# Antibody Fv variants against a bacterial RyR domain-containing protein

The target is a bacterial RyR domain-containing protein, possibly a single domain of it. Its site is mostly helical, with acidic side chains set among small nonpolar patches.

Target sequence: MNELDYVPCPVDTSQVALSSALDGLVEALAKNVHENWALGRMKEGWTWGPVRNDALKQHPCLVAYEQLPDSEKDYDRATAMETLKLITQLGFEIRPKS

Starting Fv: VH: QVQLQESGPGLVKPSETLSLTCTVSGFSFTNAYFHWVRQAPGKGLEWLGVIDYKGKANYNTPFTSRLTISVDTSKNQFSLKLSSVTAADTAVYYCARGFYRVAEHWGQGTLVTVSS VL: EIVLTQSPDFQSVTPKEKVTITCRASQSVFIALHWYQQKPDQSPKLLIKHANFLQSGIPSRFSGSGSGTDFTLTINSLEAEDAATYYCQQTFNDILTFGQGTKLEIK

Co-folded model of the target and the binder:
């Protein structure tokens, strides 16, 4: 398979509706994914910089999750949301503890 | 620069339909929830309803017979229609948006007065 | 319908004091509880989402805690600009509701 012919084909979860009770779980997942990514980058010597620079190991998203631009947060949130939708479509339930 | 802006008539006659539009800029319409919230003078916040980007709406129970919220993604707008208004519907009307059902960004609000 | 009851309805406060506002839900809302600040003649502003996530641009003196039915908004070392009405909101079910509000005024 050649990367020039690659067409992403995620599972269609458009019919899955998640309970709004799970919104906080999605946010916690999105934040934790970002924090783990940032930790890994910093362990490899990356630091904050205004633009991504691989030679200098600088990245503009090496900030706290709360300081990310909305577009970056929404990307992480969408990824977490689609993961939970797929789990549900595969026949699992996700519920808060009472 | 304003990212959510309410627009519509500030004066509506009793028994007529109140109609407002919210224009959204600077945000993706995908994976978003759009709210209408109102506040009568001197009173607290009252949630009217929410619509997602696909057009699925949920309304507060007292408004299910009178309220329609709709979305037009091609114009980056969503709207409110509240029929059969009375003086009790006089309020500041806010539109709001969030990725979740919590309203992260709000318009400035528009006063609608219901009067003869 | 999930009813949210805030306490107190009104509080007169001195700058630099710690202020605590509570919100009690009539049934569990897990962590789907949010806090807004509204100053006179302004739109509401989100402060805290999902019980304890601080919204971008909000000073760190604001914090939230709780889960289930009992939630707290804390203002650590009150500033004069924090005089406002504060609302909690739940988004746990399809019918979203606000608390009745808590008005803070400066002495």
């Amino acid at each position: 398979m050649n990367e020039l012919d690659y067409v992403p084909c995620p599972v269609d979860t458009s019919q899955v509706a998640l309970s709004s009770a799970l919104d906080g779980l999605v946010e916690a997942l999105a934040k934790n994914v970002h924090e783990n990514w940032a930790l890994g980058r910093m362990k490899e010597g990356w630091t904050w910089g205004p633009v991504r620079n691989d030679a200098l190991k600088q990245h503009p998203c090496l900030v706290a999750y709360e300081q990310l631009p909305d577009s970056e947060k929404d990307y992480d949130r969408a990824t977490a949301m689609e993961t939970l939708k797929l789990i549900t479509q595969l026949g699992f339930e996700i519920r808060p503890k009472s | 620069q304003v990212q959510l802006q309410e627009s519509g008539p500030g004066l509506v006659k009793p028994s007529e339909t109140l109609s407002l539009t919210c224009t959204v800029s600077g945000f993706s319409f995908t994976n978003a929830y759009f709210h209408w919230v109102r506040q009568a003078p001197g009173k607290g916040l009252e949630w009217l309803g929410v619509i997602d980007y696909k057009g699925k709406a949920n309304y507060n129970t007292p408004f299910t017979s009178r309220l329609t919220i709709s979305v037009d993604t091609s114009k980056n707008q969503f709207s409110l229609k509240l029929s059969s208004v009375t003086a009790a519907d006089t309020a500041v009307y806010y539109c709001a948006r969030g990725f979740y059902r919590v309203a992260e960004h709000w318009g400035q609000g528009t006063l609608v007065t219901v009067s003869s | 319908e999930i009813v949210l009851t805030q306490s107190p309805d009104f509080q007169s406060v001195t700058p630099k004091e710690k202020v605590t506002i509570t919100c009690r839900a009539s049934q569990s809302v897990f962590i789907a509880l949010h806090w807004y600040q509204q100053k006179p003649d302004q739109s509401p502003k989100l402060l805290i989402k999902h019980a304890n996530f601080l919204q971008s641009g909000i000073p760190s003196r604001f914090s939230g805690s709780g889960s289930g039915t009992d939630f707290t908004l804390t203002i650590n070392s009150l500033e004069a600009e924090d005089a406002a009405t504060y609302y909690c909101q739940q988004t746990f079910n399809d019918i979203l509701t606000f608390g009745q509000g808590t008005k803070l005024e400066i002495k």

The site centres on target S20 to K31 and Y65 to M81, where D23, E27 and D74 supply negative charge and R77 positive charge. Binder residues are marked HC (heavy chain) or LC (light chain), and unmarked residues belong to the target. Numbering is sequential along each chain. All structures and outcomes are computed predictions, so real binding may differ.

## 1. HC F99->D

HC F99->D is inferior by the score to the starting Fv, which remains the parent, the best design so far. In CDR-H3, the phenylalanine lies against target D74 and R77, but the variant cannot be placed reliably. Aspartate removes the ring and would bring negative charge near D74, either of which could explain the loss.

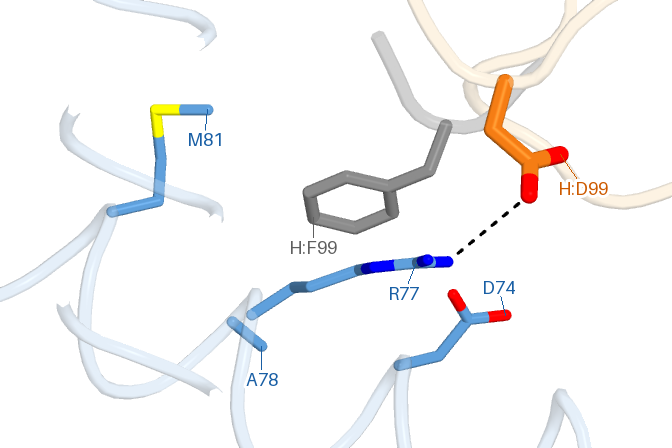
HC F99->D is shown near target D74 and R77, with the old side chain gray, the new one orange and target residues blue. In every panel, a dashed line is a polar contact in that particular model; the text follows the consensus of the predictions, so the two can differ.

## 2. HC F99->L, LC H50->L, LC F53->Y

Combining HC F99->L, LC H50->L and LC F53->Y gives an inferior score. In the parent's CDR-L2, LC H50 rests on target D23, G24 and E27, and LC F53 on A28. The new contacts are uncertain. Leucine may replace the flat rings poorly, but no edit can be singled out.

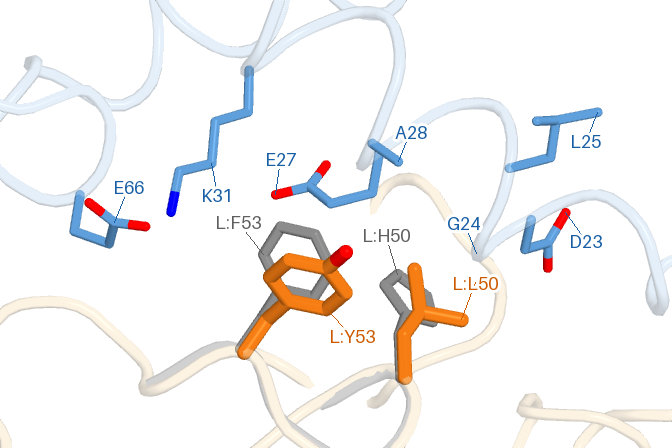
LC F53->Y and LC H50->L are overlaid on the parent's pose near target D23, G24, E27 and A28.

## 3. HC R101->S

With HC R101->S, the design is inferior to the parent. This CDR-H3 arginine contacts target S20 and forms a salt bridge with D23. No dependable binding geometry emerges with serine, which is uncharged and probably too short to span the gap.

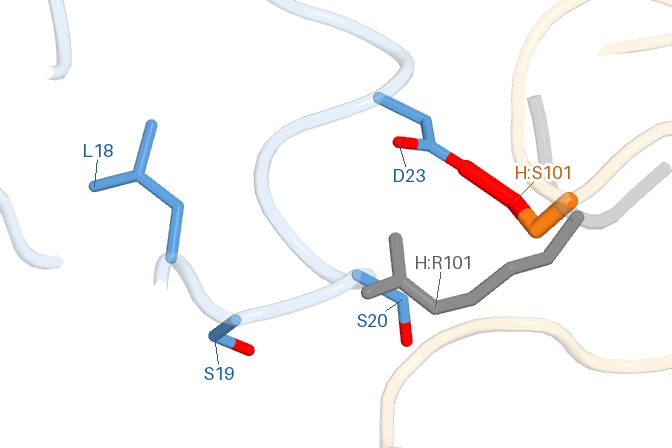
HC R101->S is shown beside target S20 and D23.

## 4. HC R101->T

HC R101->T is also inferior by the score, again with an uncertain placement. Threonine adds a methyl group relative to serine but restores neither the reach toward S20 nor the charge that complements D23. Both single edits suggest that a small polar residue is insufficient here.

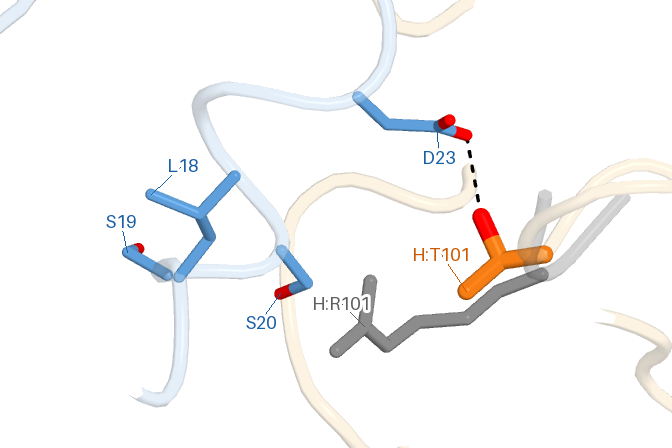
HC R101->T is shown beside target S20 and D23.

## 5. HC F99->Q, HC H105->N, LC S56->K

The design carrying HC F99->Q, HC H105->N and LC S56->K scores as inferior. The edits replace the ring against D74 and R77, a histidine hydrogen-bonded to D70, and a serine hydrogen-bonded to the E66 backbone, respectively. The resulting complex is too uncertain to interpret, although loss of the ring is a feature shared with designs 1 and 2.

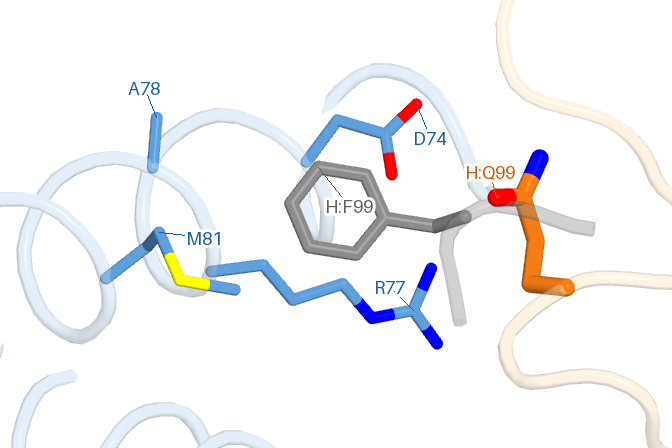
HC F99->Q appears with target D74, R77, A78 and M81.

## 6. HC N58->S, HC Y100->V, HC V102->P

Together, HC N58->S, HC Y100->V and HC V102->P leave the score about level and are not kept. The tyrosine contacts D23, V26, E27 and R77 and hydrogen-bonds to E27, whereas valine retains only D23 and V26. HC position 58 makes no steady contact either way, and the new proline merely grazes D23.

Elsewhere, HC F99 reaches M81 and LC H50 bonds to the G24 backbone, while HC E104 nears the like-charged E27. The tyrosine's hydrogen bonds may be dispensable, or their loss may be offset.

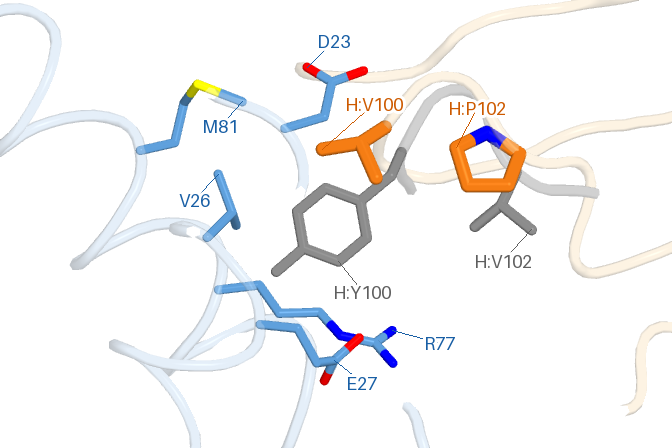
HC Y100->V and HC V102->P are shown near target D23, V26, E27 and R77.

## 7. LC A32->E

LC A32->E is superior by the score, and this design becomes the parent. The CDR-L1 alanine has no steady target contact. Glutamate extends to A21 and D23 and hydrogen-bonds to the G24 backbone, while HC F99 gains contact with M81. Backbone amides near the start of a helix often suit a carboxylate, which may outweigh repulsion from nearby D23.

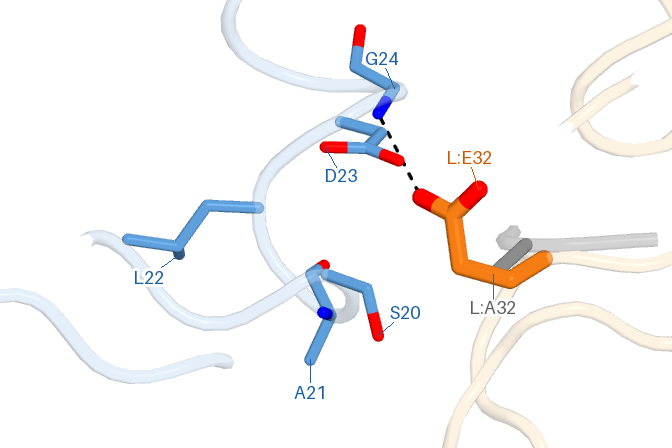
LC A32->E is shown with target A21, D23 and G24.

## 8. HC R101->Y, LC E32->I, LC F53->I

HC R101->Y, LC E32->I and LC F53->I produce a far inferior score. No reliable complex is predicted. Tyrosine cannot reproduce the salt bridge to D23, the isoleucine side chain at LC 32 cannot hydrogen-bond to G24, and LC 53 loses the ring that lies on E27 in this parent. Removing neighbouring polar anchors together plausibly accounts for the size of the drop.

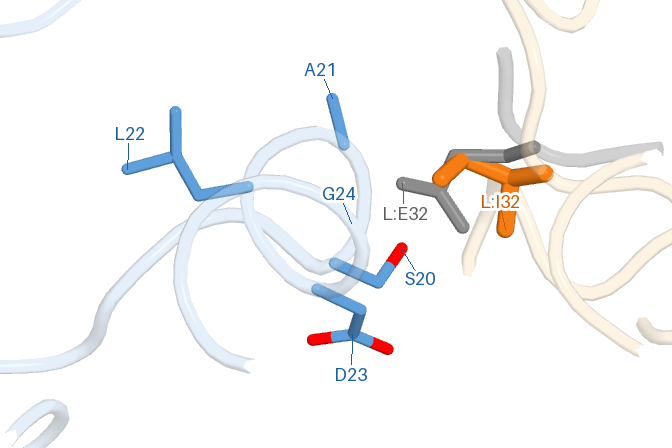
LC E32->I is shown with target A21, D23 and G24.

## 9. HC Y100->L, LC F92->M, LC N93->I

The combination of HC Y100->L, LC F92->M and LC N93->I is superior to the parent, and all three edits carry forward. Leucine stays against D23 and V26 but gives up the tyrosine's contacts with E27 and R77. HC F99 exchanges M81 for A78, and HC E104 approaches E27.

In CDR-L3, methionine preserves the contact with A21 and the backbone hydrogen bond to S20, while LC position 93 only brushes S20 before and after. Leucine may fit the nonpolar surface at V26 well, but the contacts do not clearly explain the gain.

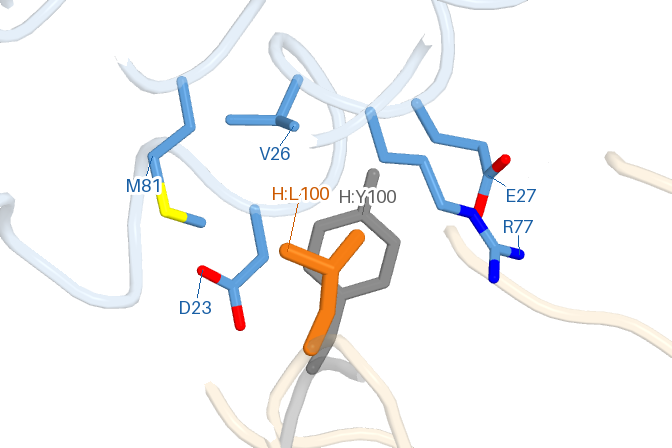
HC Y100->L appears among target D23, V26, E27, R77 and M81.

## 10. LC M92->F

The reversion LC M92->F is comparable by the score, so methionine stays. Both residues cover A21 and bond to S20 through their backbone, an interaction that needs no particular side chain. HC K54 gains a hydrogen bond to the S14 backbone and LC E32 is no longer close to the charge of D23, without net benefit. The gain in design 9 therefore probably comes from its other edits.

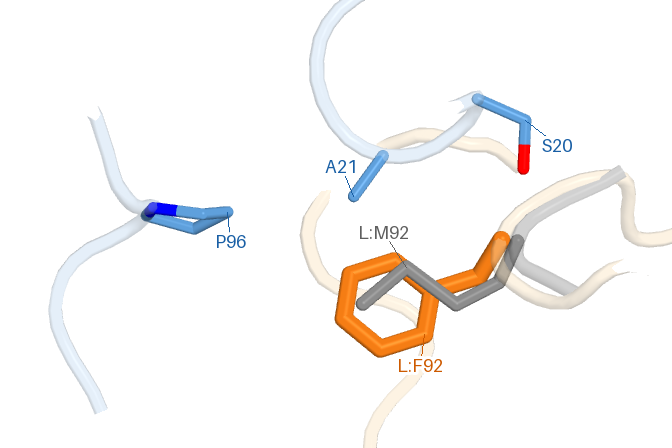
LC M92->F is shown near target S20, A21 and P96.

## 11. HC R101->K, HC E104->Q, LC L54->F

With HC R101->K, HC E104->Q and LC L54->F, the score is far inferior. Lysine keeps the S20 contact and a backbone hydrogen bond to D23, yet loses the salt bridge despite its positive charge. Glutamine removes the like-charge pairing with E27 but also the salt bridge to R77, and only skims D70.

LC position 54 remains marginal to E66, while LC F53 loses Y65 and E66 and LC S56 loses its bond to E66. The broken salt bridges are likely contributors, although their effect cannot be separated from the CDR-L2 changes.

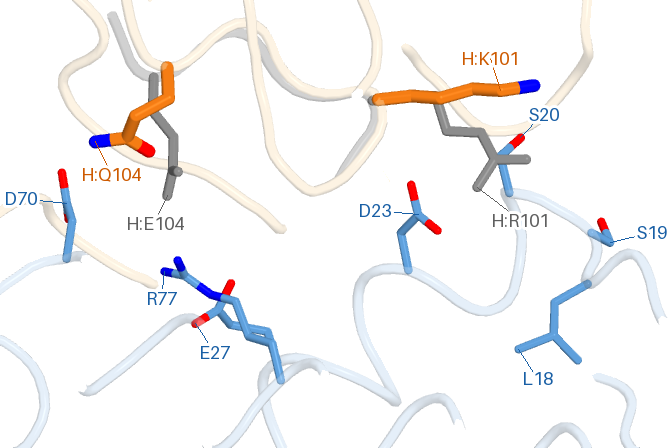
HC R101->K and HC E104->Q are shown with target S20, D23, E27, D70 and R77.

## 12. HC A32->R

HC A32->R is superior by the score and yields the new parent. Where the CDR-H1 alanine makes no steady contact, arginine forms a salt bridge with D74, despite lying near positively charged R77. HC R97 loses its own bridge to D74, and HC F99 shifts from D74 and A78 to V26. Since D74 changes partners, the benefit may reflect better pairing geometry or the repacked ring.

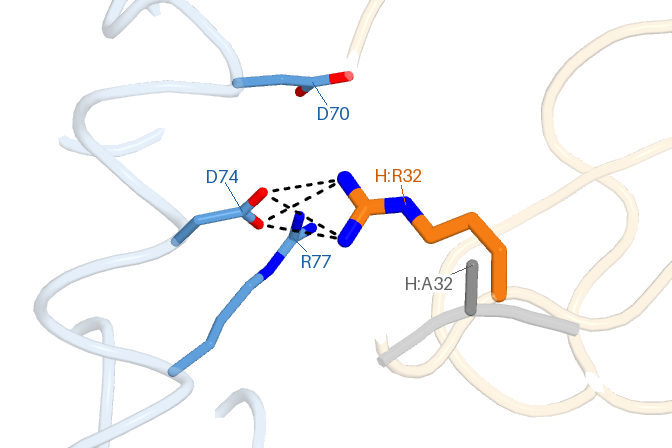
HC A32->R is shown near target D70, D74 and R77.

## 13. LC L54->R

LC L54->R leaves the score essentially unchanged and is not adopted. Leucine and arginine both make only glancing contact with E66. An opposite charge apparently adds little at this edge of the interface, where no salt bridge forms.

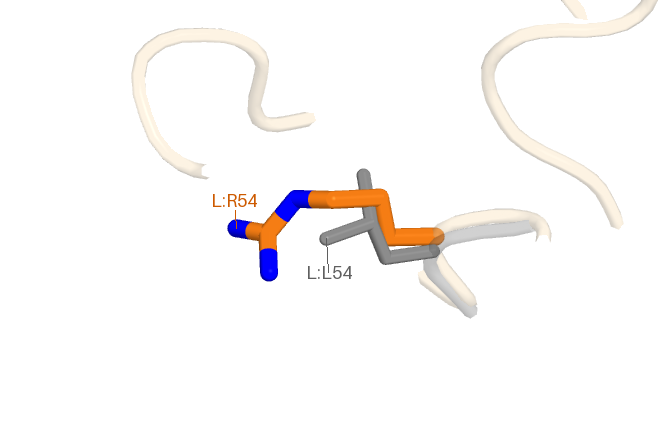
LC L54->R is shown with no target residue close enough to draw.

## 14. HC L100->H, HC R101->K, LC F30->L

The design with HC L100->H, HC R101->K and LC F30->L is far inferior to the parent. Histidine keeps D23 and V26 and adds a hydrogen bond to E27, but loses M81, while HC F99 leaves V26. Lysine loses both the salt bridge and the backbone hydrogen bond to D23 and hardly reaches the target. LC position 30 still contacts P96. As in design 11, lysine seems a poor substitute for arginine's broad guanidinium group, though neither design isolates it.

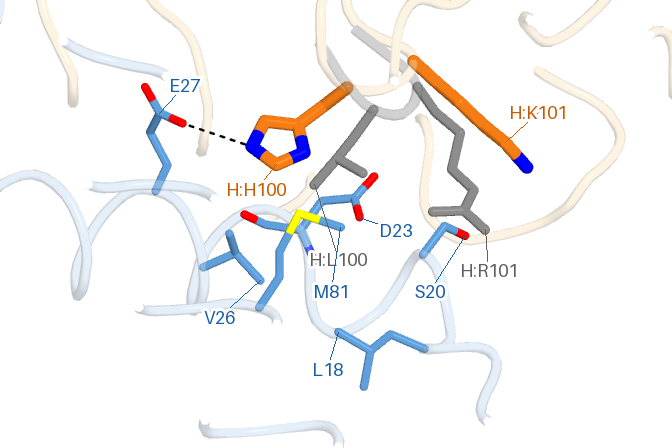
HC L100->H and HC R101->K appear with target S20, D23, V26, E27 and M81.

## 15. LC F53->W

LC F53->W scores on a par with the parent, which is retained. Phenylalanine already covers E27, K31, Y65 and E66, and tryptophan adds A28 and a hydrogen bond to E66. HC F27 gains S71 and HC F99 gains E27, but LC I31 loses G24. The broader contact brings no clear predicted advantage.

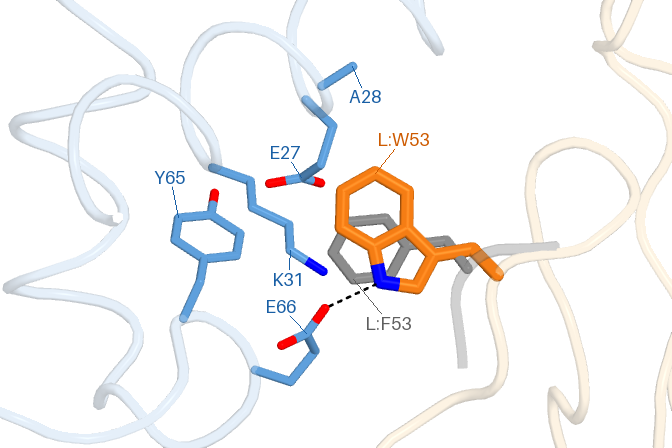
LC F53->W is shown against target E27, A28, K31, Y65 and E66.

## Final design and target preferences

Design 12 is the best overall and is far superior to the start by the score, with a moderately confident predicted interface. It carries HC A32->R, HC Y100->L, LC A32->E, LC F92->M and LC N93->I.

Final Fv: VH: QVQLQESGPGLVKPSETLSLTCTVSGFSFTNRYFHWVRQAPGKGLEWLGVIDYKGKANYNTPFTSRLTISVDTSKNQFSLKLSSVTAADTAVYYCARGFLRVAEHWGQGTLVTVSS VL: EIVLTQSPDFQSVTPKEKVTITCRASQSVFIELHWYQQKPDQSPKLLIKHANFLQSGIPSRFSGSGSGTDFTLTINSLEAEDAATYYCQQTMIDILTFGQGTKLEIK

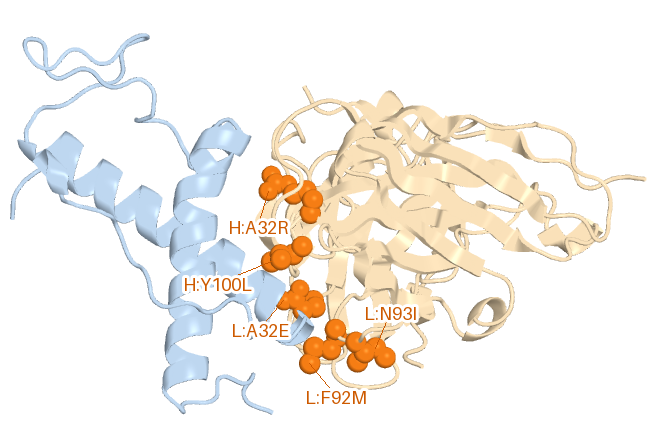
The final complex shows the target in pale blue and the binder in pale orange, with side chains that differ from the start as orange spheres.

The predictions favor arginine at HC 101 for target D23, arginine at HC 32 for D74, and glutamate at LC 32 for the G24 backbone. HC E104 pairs with R77 and LC K49 with E27, although neither is tested alone. Around V26, the favored design places phenylalanine at HC 99 and leucine at HC 100.

Other positions are more permissive: LC 92 accepts methionine or phenylalanine, LC 53 phenylalanine or tryptophan, and LC 54 leucine or arginine. The predictions disfavor small polar residues at HC 101 and aspartate at HC 99. More broadly, every design that replaces HC R101 or HC F99 is inferior, so both are best preserved.